Q: What surface of the target does the binder cover?

A: The target is coenzyme PQQ synthesis protein D from Micromonosporaceae. The binder, a nanobody, covers a stretch of strand, the short loop after it and the neighbouring helices, mostly with its CDR3. Every structure and binding effect discussed here is computed, not measured.

Q: These are the sequences, each numbered consecutively, with no antibody numbering scheme.

Target: MRVRLEQGIVARVTRNGQLELISERSGLRYRFGATAAAMWIALQQQGGSLEQAAGVLAWQWSADPVATRRDFDVWLEDMLRAGLVRVE

Starting binder: EVQLVESGGGLVQPGGSLRLSCAASGVTYRIIIMGWFRQAPGKGREFVATHEYDGGSGRTNYADSVKGRFTISRDNAGNSVYLQMNSLRAEDTAVYYCLFRLEISPEFDAEVDYWGQGTQVTVSS

Should I expect A110F, V112K and Y114W, all in CDR3, to leave binding intact or change it?

A: Change it, much for the worse, the predictions say. Binder Ala110 rests on target Phe32, while phenylalanine spreads to Tyr30, Asp78, Met79, Ala82 and Leu84 as well. Lys112 keeps valine's contact with target Tyr30 but loses Leu28, which position 114 still touches. Binder Tyr29 and Ile104 lose their packing, so the new bulk may displace its neighbours, though no single substitution can be blamed.

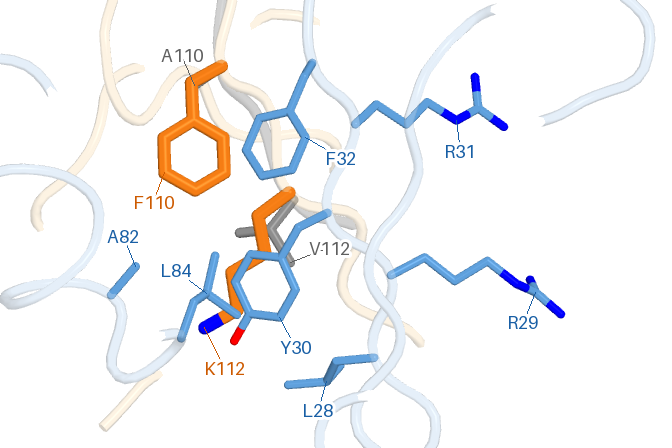
A110F and V112K near target Leu28, Tyr30 and Phe32, with old side chains gray, new ones orange and target residues blue. Dashes in these pictures mark polar contacts in a single prediction; some don't hold up in repeat predictions, and the text doesn't count them.

Q: Does D109N help or hurt?

A: It is predicted to hurt. Aspartate and asparagine both only graze target Arg31, Phe32 and Gly33. Elsewhere, binder Glu107 comes near the like-charged target Asp78, and binder Tyr29 leaves target Arg81, so the cost may be indirect.

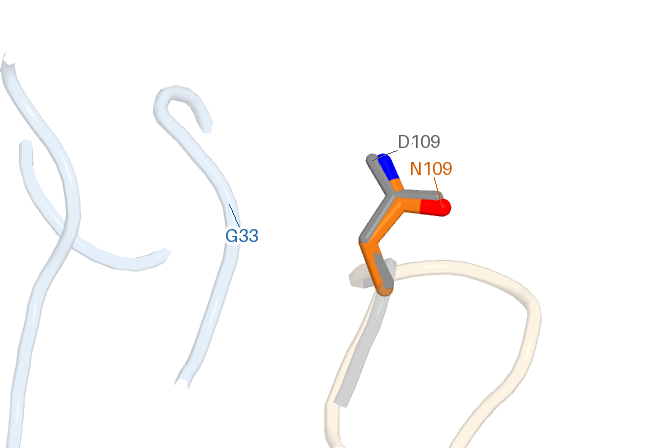
D109N beside target Gly33.

Q: Does D109Y make a better or a worse binder?

A: A worse one, as modelled. The ring adds no real contact, and binder Glu107 again approaches target Asp78. Repulsion between those acids could contribute in both variants. The starting design remains the current lead.

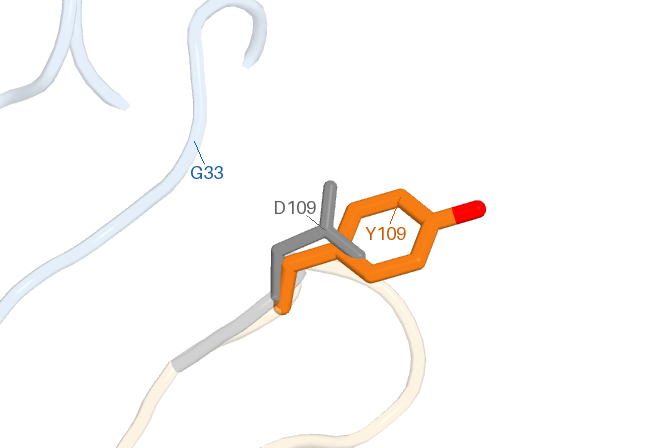
D109Y beside target Gly33.

Q: Should E107R be considered a gain-of-binding variant?

A: Yes, it is predicted to gain binding. This CDR3 glutamate merely brushes target Val74, whereas arginine forms a salt bridge with Asp71. Binder Phe108 gives up its contact with target Ala36. Removing a negative charge beside an acidic helix plausibly helps, as may the new pairing. This variant becomes the current lead.

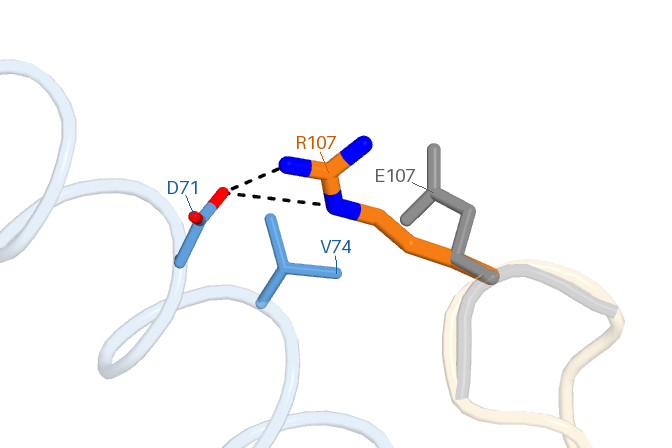
E107R with target Asp71 and Val74.

Q: Is V112Y worth pursuing for binding?

A: No, its predicted binding is far worse. Binder Val112 sits against Leu28 and Tyr30 on the target strand. With tyrosine, the complex cannot be placed reliably, so the new contacts are unknown. The site may be too tight for a ring.

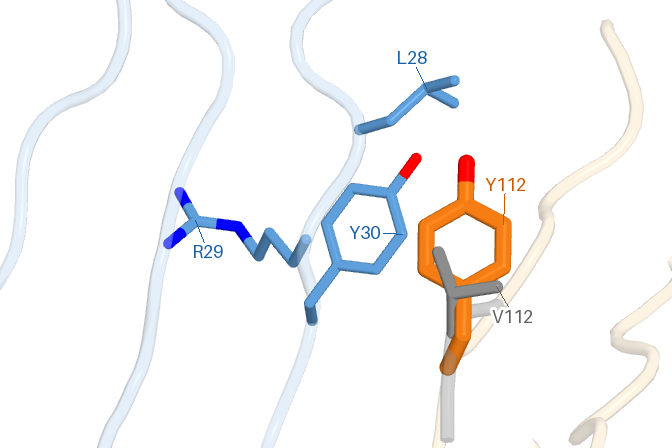
V112Y with target Leu28, Arg29 and Tyr30.

Q: Are Y29M, D109E and E111S together expected to increase affinity?

A: No, a decrease is expected. In CDR1, Tyr29 lies against target Arg81, while methionine finds no lasting partner. Glu109 settles onto target Gly33. Ser111 preserves the backbone hydrogen bond to target Arg31 but cannot make glutamate's salt bridge. Binder Ser105 also loses target Asp78. New contacts from binder Arg107 and Asp113 apparently do not compensate.

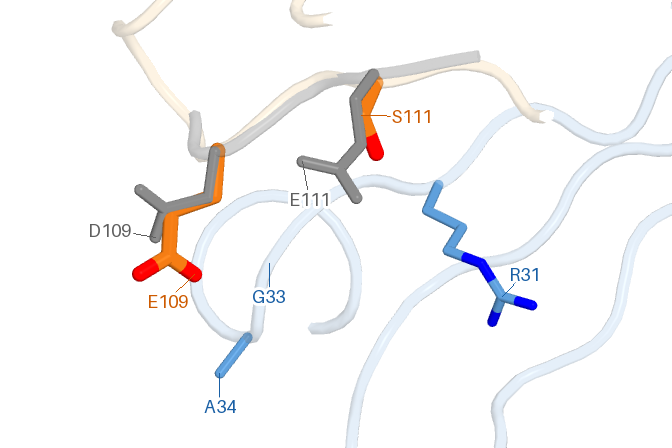
E111S and D109E near target Arg31, Gly33 and Ala34.

Q: Should I expect D54S, D109N and A110G to preserve binding or alter it?

A: Alter it, with a large predicted improvement. Position 54, in CDR2, has no stable target contact either way, and 109 stays peripheral. Gly110 largely gives up alanine's contact with target Phe32, while binder Ile104 and Ser105 now pack against that ring, although Ile104 loses a backbone hydrogen bond to target Arg81. Glycine may let the loop settle more closely, but the credit belongs to the set, especially as D109N alone hurt the starting design. All three join E107R in the current lead.

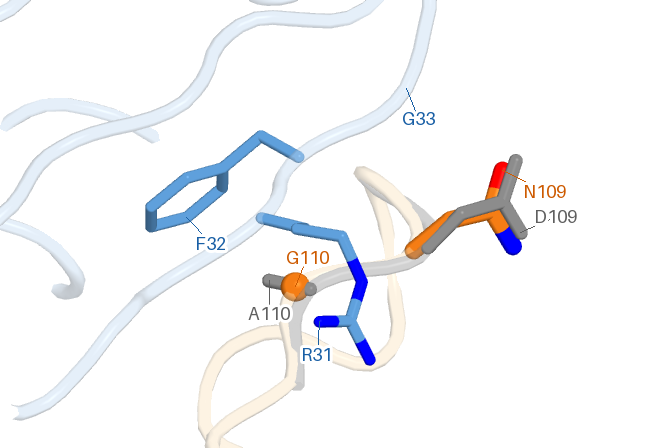
D109N and A110G with target Arg31, Phe32 and Gly33.

Q: Does F108K help or hurt?

A: It hurts badly in the predictions. Binder Phe108 packs against target Thr35, Met39, Asp71, Val74 and Trp75, and its backbone hydrogen-bonds to Gly33. Lysine retains that bond and some packing, and even forms a salt bridge with Asp71, but loses Val74. A thin, charged chain is probably a poor replacement for a ring in this largely hydrophobic pocket.

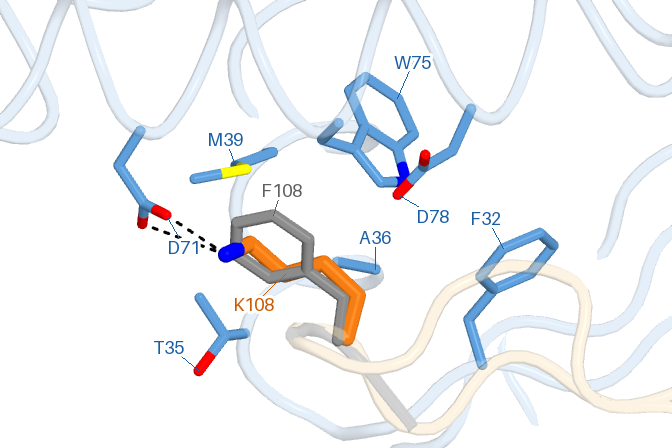
F108K among target Thr35, Met39, Asp71 and Trp75.

Q: Do R107K, F108G and D113F make a better or a worse binder?

A: A far worse one by prediction, with no dependable binding arrangement. In the current lead, these positions supply salt bridges to target Asp71 and Arg31 and the ring against Trp75. Emptying that pocket is a likely cause, but the substitutions are not separated here.

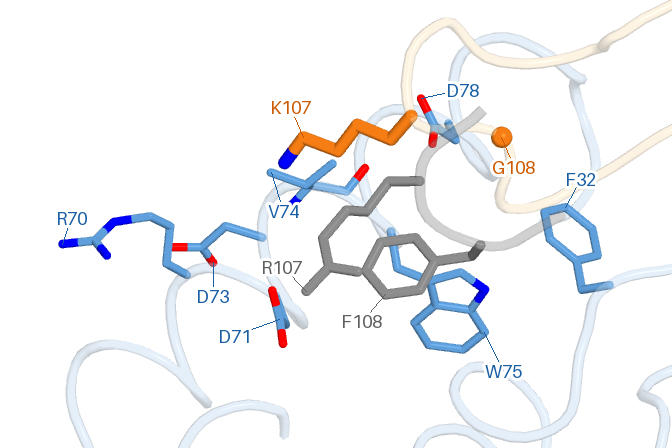
F108G and R107K laid onto the current lead's pose, near target Asp71, Val74 and Trp75.

Q: Does the combination of Y29D, S105E and F108L count as a gain of binding?

A: No, it is modelled as a large loss. Asp29 abandons tyrosine's hydrogen bonds to the backbone of target Arg81 and Ala82. In CDR3, Ser105 hydrogen-bonds to target Asp78, whereas glutamate sets a like charge beside it, despite pairing with Arg81. Leu108 keeps target Trp75 but shifts from Thr35, Met39 and Val74 toward Phe32, Asp78 and Met79. Binder Arg107 trades target Asp71 for Glu77 and Asp78. The added salt bridges do not appear to rescue this rearranged interface.

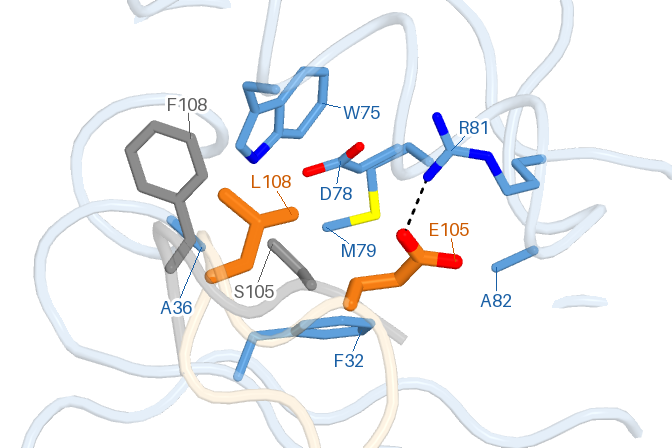
F108L and S105E with target Phe32, Trp75, Asp78 and Arg81.

Q: Is S105E alone worth pursuing?

A: No, it is predicted to bind far worse. Serine's hydrogen bond to target Asp78 gives way to two acids side by side, and its packing on Phe32 disappears. Binder Arg107 loses its salt bridge, and binder Tyr29 its packing. This position seems to need a small hydrogen-bond donor.

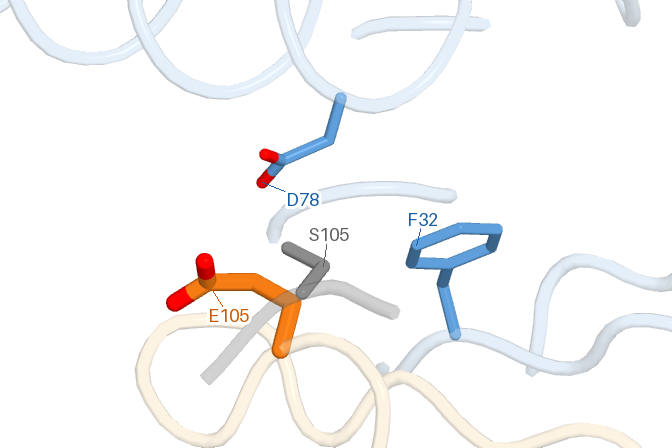
S105E with target Phe32 and Asp78.

Q: Are Y29F, S105G and G110N expected to raise affinity?

A: No, a steep drop is expected, and no trustworthy complex emerges. The first two remove hydroxyls from residues that hydrogen-bond to target Arg81, Ala82 and Asp78. The third adds a side chain beside target Phe32. Any of these could contribute.

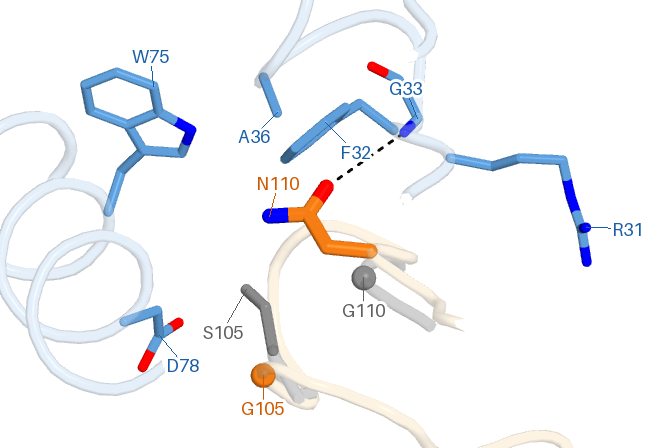
G110N and S105G near target Arg31, Phe32 and Asp78.

Q: Should I expect N109H to leave binding intact?

A: Yes, predicted binding stays about the same. Like asparagine, histidine only skims target Arg31, Phe32 and Gly33. Binder Asp113 loses its salt bridge with target Arg31, suggesting that this pair is dispensable here.

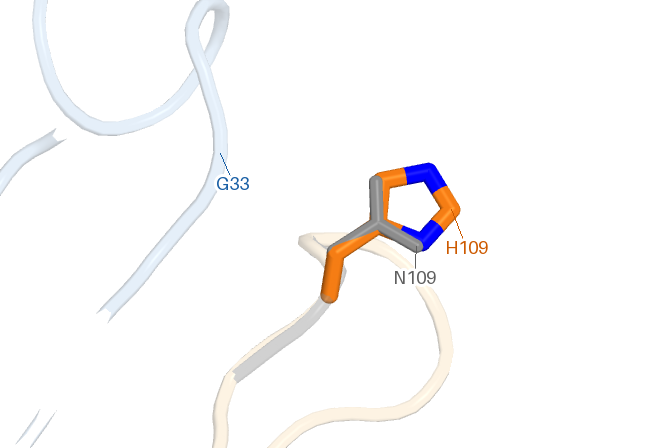
N109H beside target Gly33.

Q: Does N109L help or hurt?

A: Neither, by the calculations. Leucine turns a glancing contact with target Gly33 into real packing, without evident benefit. This position looks tolerant in the current lead, which keeps asparagine.

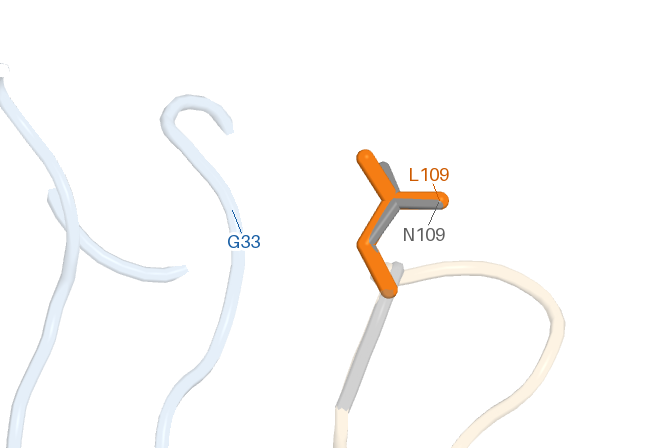
N109L beside target Gly33.

Q: Does R107H make the binder better or worse?

A: Neither; it is predicted to stay comparable. Histidine loses the salt bridge with target Asp71 and hardly reaches Val74. The earlier gain from E107R may therefore owe more to removing glutamate than to forming the bridge, though the surrounding loop has since changed. Arginine stays.

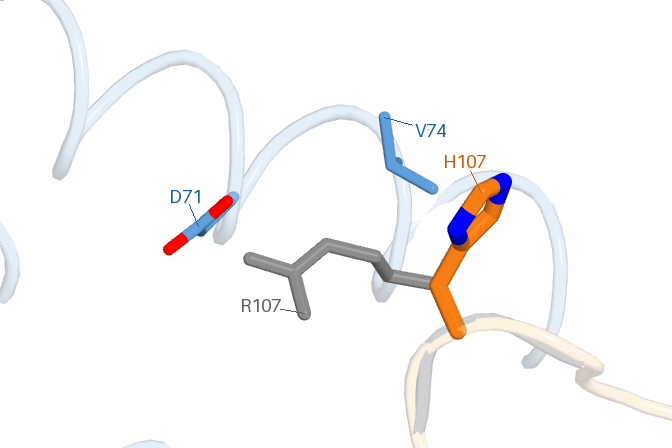
R107H with target Asp71 and Val74.

Q: Should T28S be considered a gain-of-binding variant?

A: No, its computed effect is about neutral. This CDR1 residue hydrogen-bonds to target Arg81 through its backbone, which serine does too, so threonine's methyl seems unimportant. The current lead is unchanged.

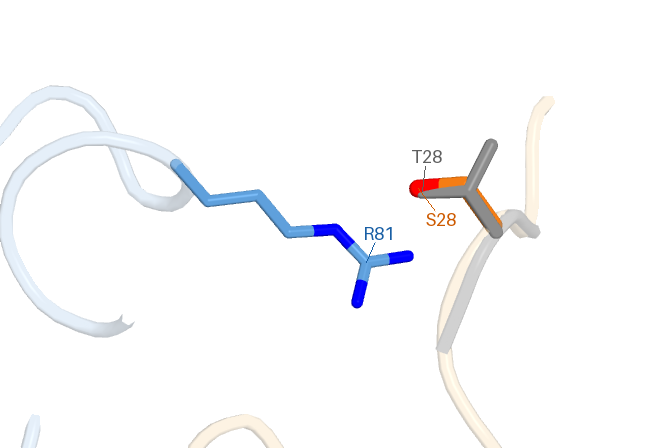
T28S beside target Arg81.

Q: Is the variant with R101Y, I104K and V112E worth pursuing?

A: No, it is expected to bind far worse, and its placement on the target is uncertain. Tyr101 would remove a positive charge near target Arg31. However, binder Ile104 packs on target Tyr30 and Phe32, and binder Val112 on target Leu28 and Tyr30. Charging both hydrophobic contacts probably outweighs any relief, though the individual effects are unknown.

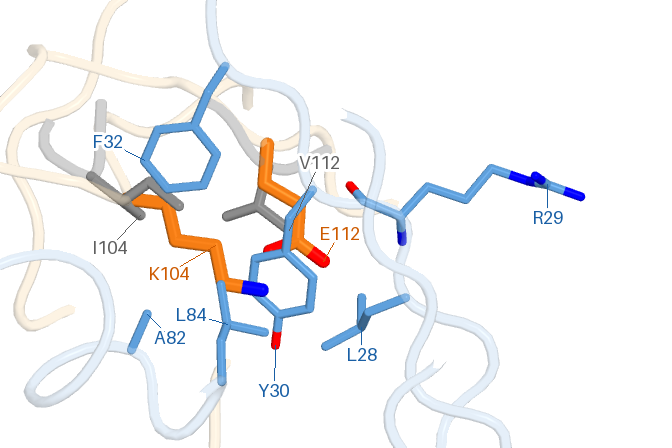
I104K and V112E laid onto the current lead's pose, near target Leu28, Tyr30 and Phe32.

Q: Which design comes out best overall?

A: The one carrying D54S, E107R, D109N and A110G. It has a confidently modelled interface and is predicted to bind far better than the start.

Its sequence is: EVQLVESGGGLVQPGGSLRLSCAASGVTYRIIIMGWFRQAPGKGREFVATHEYSGGSGRTNYADSVKGRFTISRDNAGNSVYLQMNSLRAEDTAVYYCLFRLEISPRFNGEVDYWGQGTQVTVSS

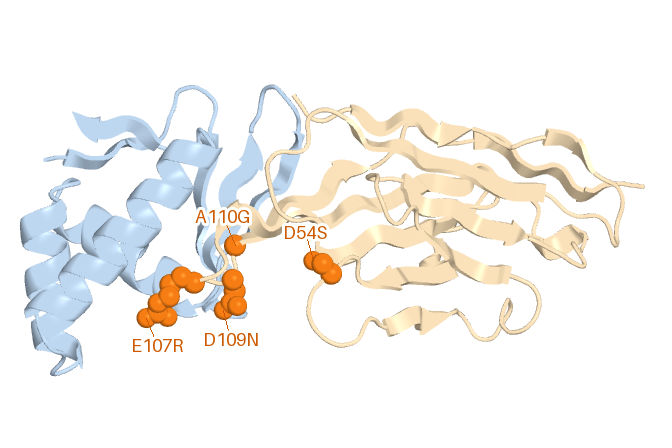
The whole final complex, with the target pale blue, the binder pale orange and side chains that differ from the start as orange spheres.

Q: What does this target want from a binder?

A: The predictions favor a CDR3 that joins the target strand to the helices. They favor phenylalanine at binder 108 against target Met39, Val74 and Trp75, and serine at 105 for target Asp78. Compact hydrophobic residues, Ile104 and Val112, suit the patch formed by target Leu28, Tyr30 and Phe32. Backbone hydrogen bonds from binder 108 and 111 hold target Gly33 and Arg31, with Glu111 adding a salt bridge.

Arginine or histidine serves at binder 107. Glycine at 110 and CDR1 Tyr29, against target Arg81, are worth retaining, though neither is tested alone. Binder 109 tolerates asparagine, histidine or leucine in the best design, and 28 accepts serine.

The predictions disfavor acids at binder 105 and 107, lysine at 108, tyrosine at 112 and, less certainly, bulk at 110 or charges at 104 and 112. An extra salt bridge does not appear to repay lost hydrophobic fit.